The target was a DUF4259 domain-containing protein from Planctomycetaceae.

Target sequence: MGAWGYNTFEDDSTCDWAYDLYTAKNTVQFLRESLTPEDSDDYLEYDDCCSILGAAETVYSLLFEVRDSPPVEFQEWVQNHRGLDVTDLKPVCVLGLNRVLSKNSELNELWSENSTEYPEWKGNIERMIHAFNA

Starting binder, an 80-residue minibinder: DPYEALVTIVDADPDRIILRPRDGSGDDYYEFRPGPKPPSLEVEPLGTPVGLRDLSIPIRKVARRAAYRHLREQRRLRKQ

All structures and changes in binding described here were computed, not measured, and reflect how a predictive model judged each variant's interface.

Under Pro38→Glu, predicted binding to the target was worse. In a binder loop, the proline had rested against the target's Glu113 and made a backbone hydrogen bond to its Asn114, whereas the glutamate only grazed Asn114. The binder's Arg53 also lost its salt bridge to the target's Asp12. A negative charge was probably ill suited to this acidic neighbourhood.

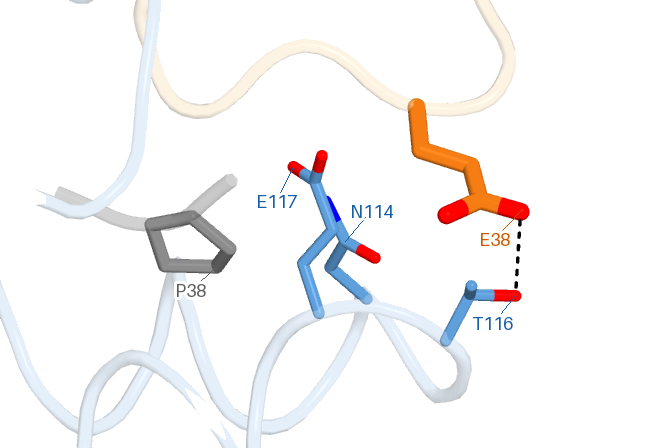
Pro38→Glu near the target's Asn114, Thr116 and Glu117, with the old binder laid onto the new pose (old side chain gray, new one orange, target residues blue). Here and below, any dashes link polar atoms that lie close in one sampled model; only those that persist from model to model count as bonds in the text.

With Val43→Ala in place, the binder was predicted to underperform the incumbent, still the starting design. The valine, on the fourth strand, had lain against the target's Met1, which alanine scarcely reached. The binder's Phe32 met Met1 and its Arg65 paired with the target's Glu45, while the Arg53 bridge was lost. In this background, reduced nonpolar cover for the methionine may have been the cost.

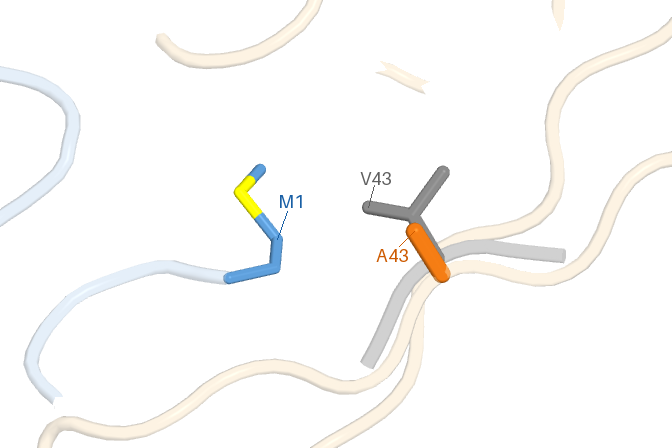
Val43→Ala beside the target's Met1.

Arg64→Tyr in the binder's helix was expected to leave affinity for the target about intact. The arginine had touched the target's Asp12 and Ser13 and formed a salt bridge with Asp16; the tyrosine lay against Asp12 and hydrogen-bonded to it. Elsewhere, the binder's Arg65 gained a bridge to Glu45, and its Leu41 lost side-chain contact with Met1. Gains and losses apparently balanced, and the swap was not kept.

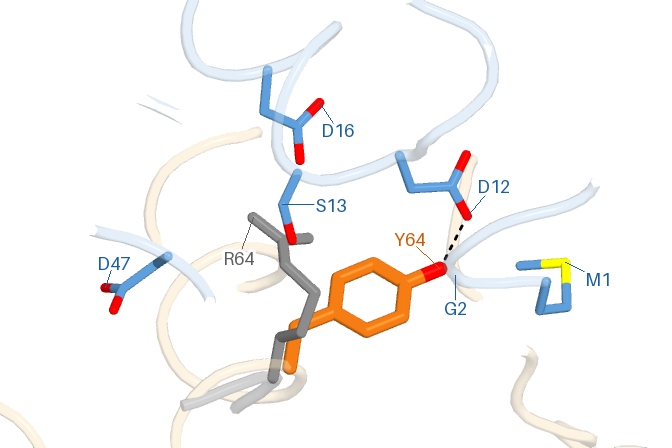
Arg64→Tyr among the target's Asp12, Ser13, Asp16 and Asp47.

For the modelled complex, Arg60→Lys was an affinity-reducing change. The helical arginine had bridged to the target's Asp16, and the lysine did so too, while also reaching Asp12 and Met1. The binder's Arg64 and Arg65 gained bridges to Asp12 and Glu45 respectively, and its Arg53 lost Asp12. These contacts did not explain the decline, but they showed that extra ion pairs need not improve a design.

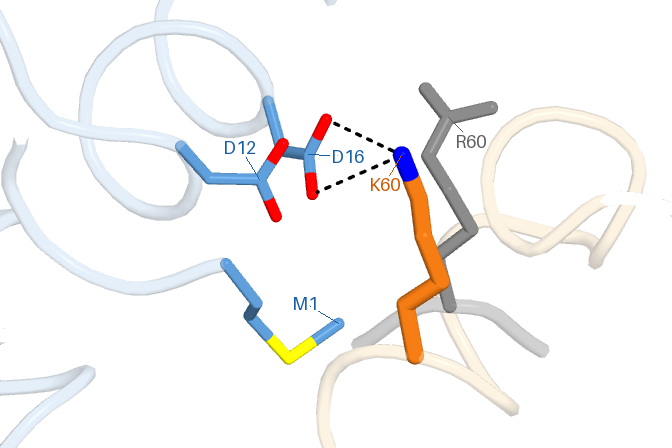
Arg60→Lys with the target's Met1, Asp12 and Asp16.

In the Lys61→Arg mutant, the predicted interaction with the target was strengthened. The lysine, on the binder's helix, had leaned on the target's Asp16 and paired with Asp20; the arginine retained only the Asp20 bridge. Its guanidinium group, which can hold a carboxylate through both oxygens, may have made a better partner. This mutant became the incumbent.

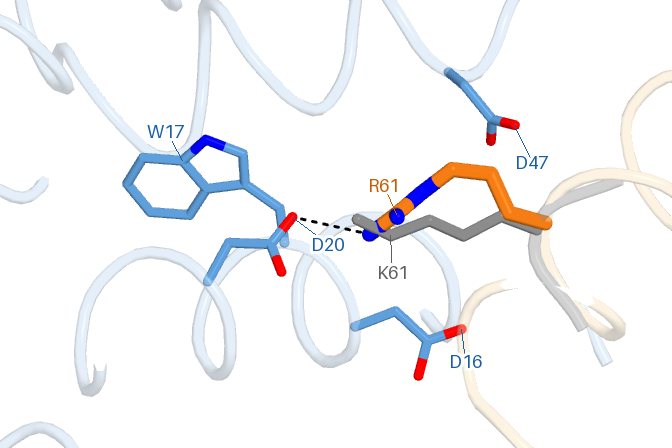
Lys61→Arg near the target's Asp16, Trp17, Asp20 and Asp47.

Under Tyr68→Val/Arg76→Ser, both in the helix, computed binding was worse. The tyrosine had contacted the target's Tyr46 and Leu110, while the valine contacted Tyr46 and Glu106. Arg76 had only brushed the target's Tyr43, and serine made no lasting contact. The binder's Pro38 settled against Asn114, and its Arg69 lay less closely against Glu45. A short, branched residue at 68 was a plausible liability, but neither swap was tested alone.

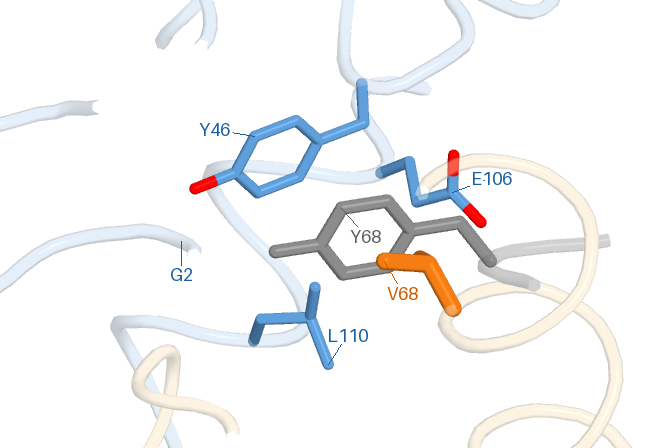
Tyr68→Val with the target's Tyr46, Glu106 and Leu110.

With Arg64→Leu/Arg72→Trp in place, the binder was predicted to fall far short of the incumbent, and it could not be placed reliably on the target. Arg64 had touched the target's Ser13 and bridged to Asp16 and Asp47; Arg72 had lain against Tyr43 and bridged to Glu45 and Glu106. Exchanging both helical cations for hydrophobic residues presumably left these acids without partners. The tolerance of tyrosine at 64 cast suspicion on position 72, without proving it responsible.

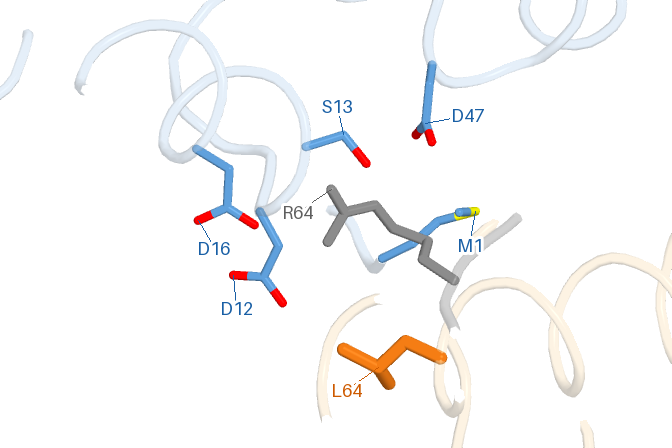
Arg64→Leu near the target's Asp12, Ser13, Asp16 and Asp47.

Leu52→Phe, in a binder loop, was expected to raise affinity for the target. Both side chains rested on the target's Met1, and the only other difference was looser contact between the binder's Arg69 and the target's Glu45. Aromatic rings interact well with methionine sulfur, so the broader ring may have covered Met1 better. The swap joined Arg61 in the incumbent.

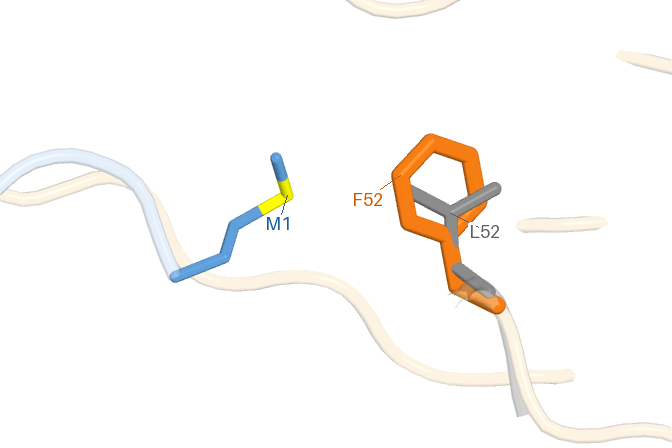
Leu52→Phe beside the target's Met1.

In the computed complex, Leu41→Asp/Arg69→Asn was a strongly affinity-reducing change, and no dependable binding arrangement emerged. Leu41, on the fourth strand, had held the target's Met1 through both side-chain contact and a hydrogen bond between backbones. Arg69, on the helix, had bridged to the target's Glu45. The mutant put a charge at a nonpolar site and removed a cation facing an acid, and either could have contributed.

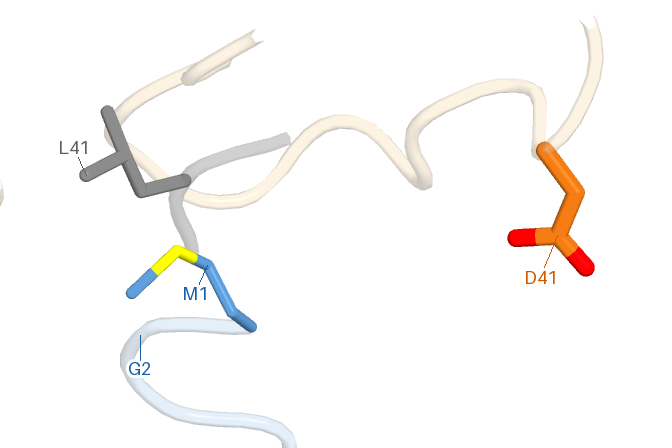
Leu41→Asp near the target's Met1 and Gly2, with the mutant laid onto the earlier design's pose.

In the Tyr68→Arg mutant, the modelled interaction was strengthened. The arginine lay against the target's Tyr46, as the tyrosine had, and the binder's Arg64 went from simply touching Ser13 to hydrogen-bonding with it. Arg68 formed no salt bridge, so the gain may have come from a long side chain that preserved the aromatic contact while bringing positive charge to an acidic surface. It was carried forward.

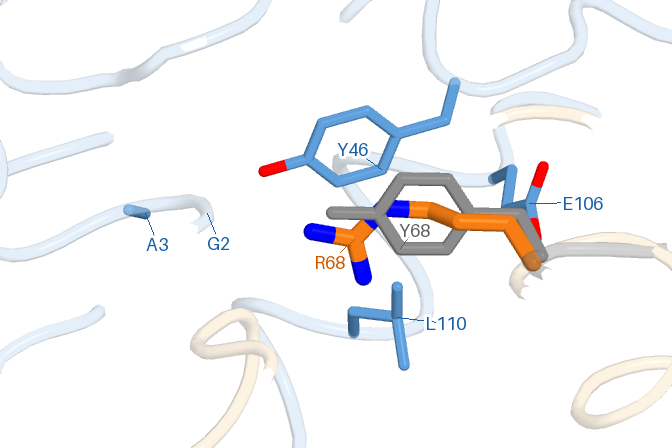
Tyr68→Arg with the target's Ala3, Tyr46, Glu106 and Leu110.

Under His70→Tyr, predicted binding was essentially unaffected. Although this position lay in the binder's interface helix, neither residue made lasting contact with the target, so the larger ring had no evident partner. The incumbent kept its histidine.

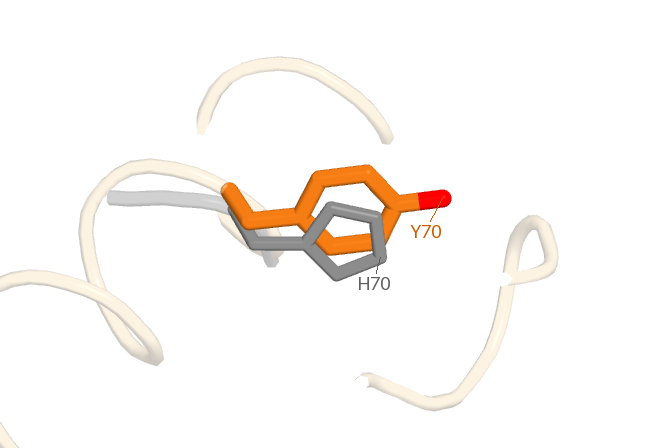
His70→Tyr, with no target residue close enough to be drawn.

With Arg68→Glu/Arg69→Gln in place, the binder was predicted to underperform the incumbent by a wide margin. Position 68 gave up its contact with the target's Tyr46 and brought a negative charge close to Asp47. At 69, the salt bridge to Glu45 became a hydrogen bond. The binder's Arg72 also lost Glu45, and its Arg64 lost the bond to Ser13. Repulsion and lost ion pairs probably acted together, though the swaps could not be separated.

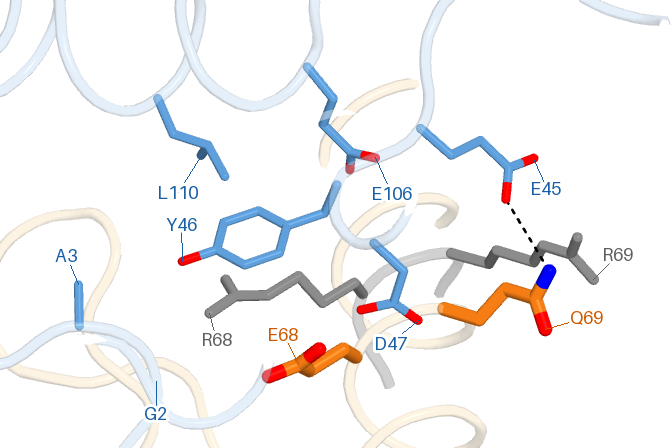
Arg68→Glu/Arg69→Gln among the target's Glu45, Tyr46, Asp47 and Glu106.

Pro49→Gly in the binder was expected to leave affinity largely intact. Neither residue engaged the target from this loop, and any flexibility added by glycine had no apparent consequence. The swap was not retained.

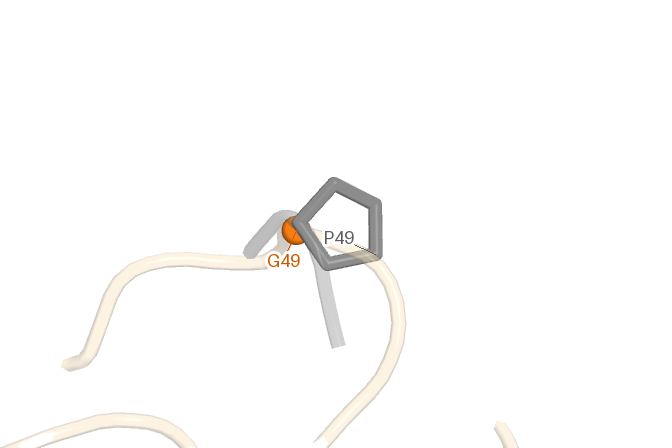
Pro49→Gly, with no target residue near enough to be shown.

For the predicted complex, Arg53→Glu was a roughly affinity-neutral change. The loop arginine had bridged to the target's Asp12, while the glutamate made no persistent contact. The bridge thus appeared dispensable even under charge reversal, which made its loss in earlier mutants an unlikely explanation for their decline. The incumbent stood.

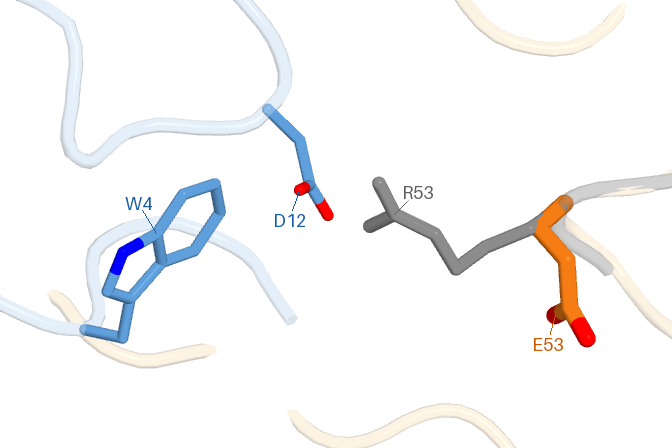
Arg53→Glu near the target's Trp4 and Asp12.

In the Val43→Glu mutant, the computed interaction was greatly weakened, and the binder's position on the target became uncertain. The valine had been part of the nonpolar surface against the target's Met1. A carboxylate there would probably be costly to strip of water, and the methionine side chain offered nothing in return.

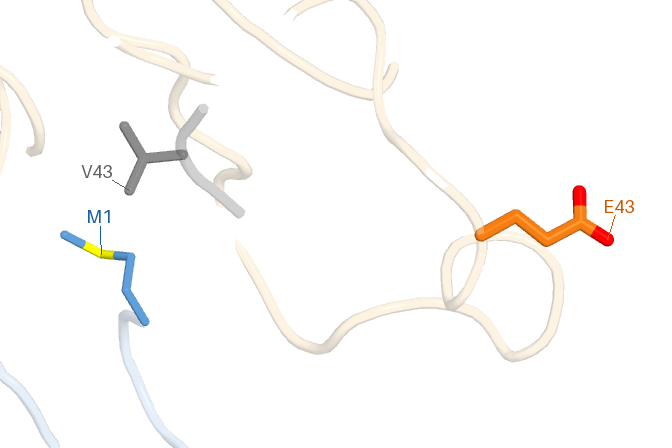
Val43→Glu beside the target's Met1, with the mutant laid onto the earlier design's pose.

Under Asp28→Tyr/Ala66→Lys, predicted binding was better. Neither the loop position 28 nor the helix position 66 held a steady contact with the target before or after, so contacts did not account for the gain. Both swaps made the binder's net charge more positive, which may have suited the acidic target, although losing a positive charge at 53 had made little difference. The pair entered the incumbent together, with neither isolated as the cause.

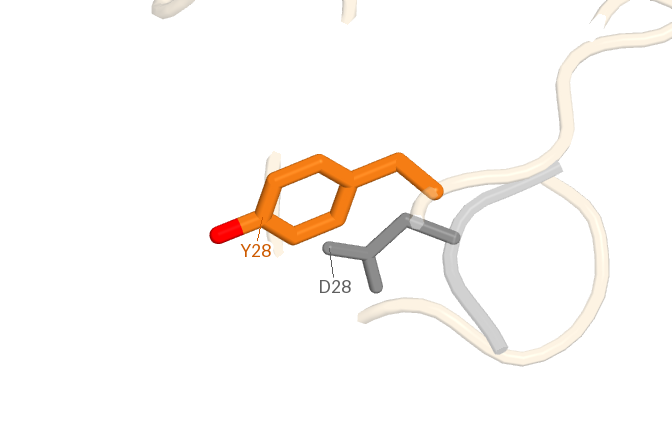
Asp28→Tyr, with no target residue within drawing distance.

With Pro38→Ser/Val43→Ala in place, the binder was predicted to roughly match the incumbent. Serine gave up the proline's contacts with the target's Leu110 and Glu113, but hydrogen-bonded to the Leu110 backbone and preserved the backbone bond to Asn114. Alanine, which had fared worse alone in the starting design, this time stayed against Met1. The serine or the intervening swaps, such as Phe52, may have compensated. The pair was not kept.

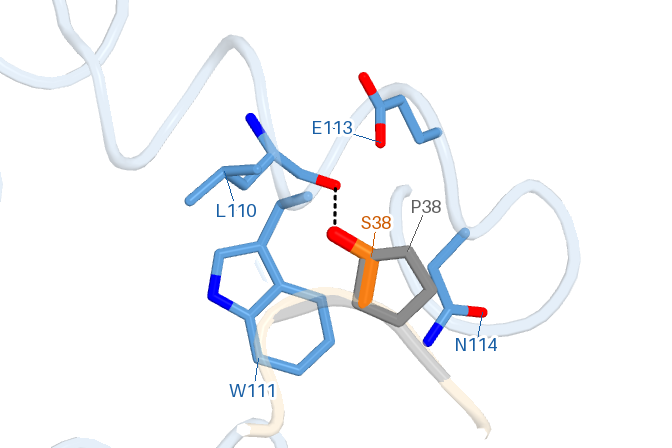
Pro38→Ser with the target's Leu110, Trp111, Glu113 and Asn114.

Arg76→Gln in the binder's helix was expected to leave affinity about the same. The arginine had only skimmed the target's Tyr43 and Glu109, and glutamine made no lasting contact. This suggested that position 76 was peripheral, and pointed tentatively to valine as the weakness of Tyr68→Val/Arg76→Ser. The incumbent was unchanged.

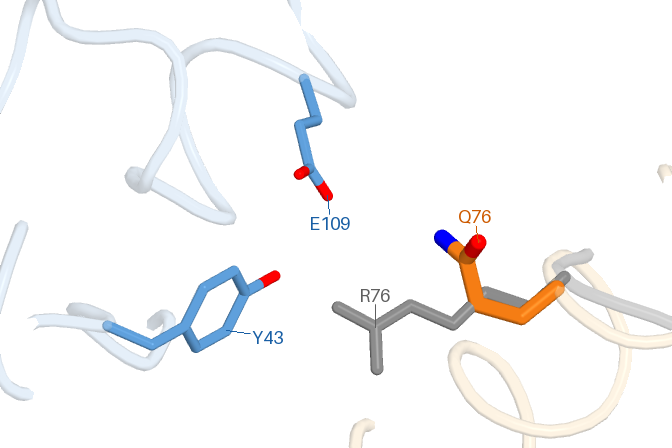
Arg76→Gln near the target's Tyr43 and Glu109.

The best design overall carried Asp28→Tyr/Leu52→Phe/Lys61→Arg/Ala66→Lys/Tyr68→Arg. It was predicted to bind far better than the starting design, through a confidently modelled interface.

Final sequence: DPYEALVTIVDADPDRIILRPRDGSGDYYYEFRPGPKPPSLEVEPLGTPVGFRDLSIPIRRVARRKARRHLREQRRLRKQ

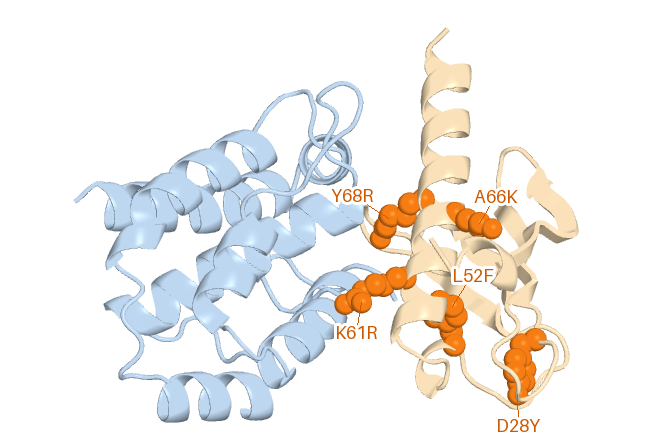
The whole final complex, with the target pale blue, the binder pale orange and the side chains that differ from the start as orange spheres.

The predictions favored a binder whose helix presented positive charge to the target's acids. In the best design, the binder's Arg60 and Arg64 met Asp16, Arg61 met Asp20, Arg69 and Arg72 met Glu45, and Arg72 and Arg75 met Glu106. Arginine was preferred to lysine at 60 and 61, and to tyrosine at 68, where it lay against the target's Tyr46. Position 64 also tolerated tyrosine.

They also favored nonpolar cover for the target's Met1, supplied by the binder's Leu41, Val43 and Phe52, together with the backbone hydrogen bond from Leu41. In the binder's loop, Pro38 bonded through its backbone to the target's Asn114, and serine there was tolerated alongside Ala43. The binder's Pro39, against Ala3, Tyr46, Leu110 and Trp111, and its Ile57, against Asp16 and Tyr19, completed the interface but were never varied.

The predictions disfavored acidic residues at binder positions 38 and 43 and, on the evidence of paired swaps, at 41 and 68, as well as replacing Arg64 and Arg72 together with hydrophobic residues. Positions 49, 53, 70 and 76 tolerated the swaps tried, while Tyr28 and Lys66 were favored as a pair without directly engaging the target.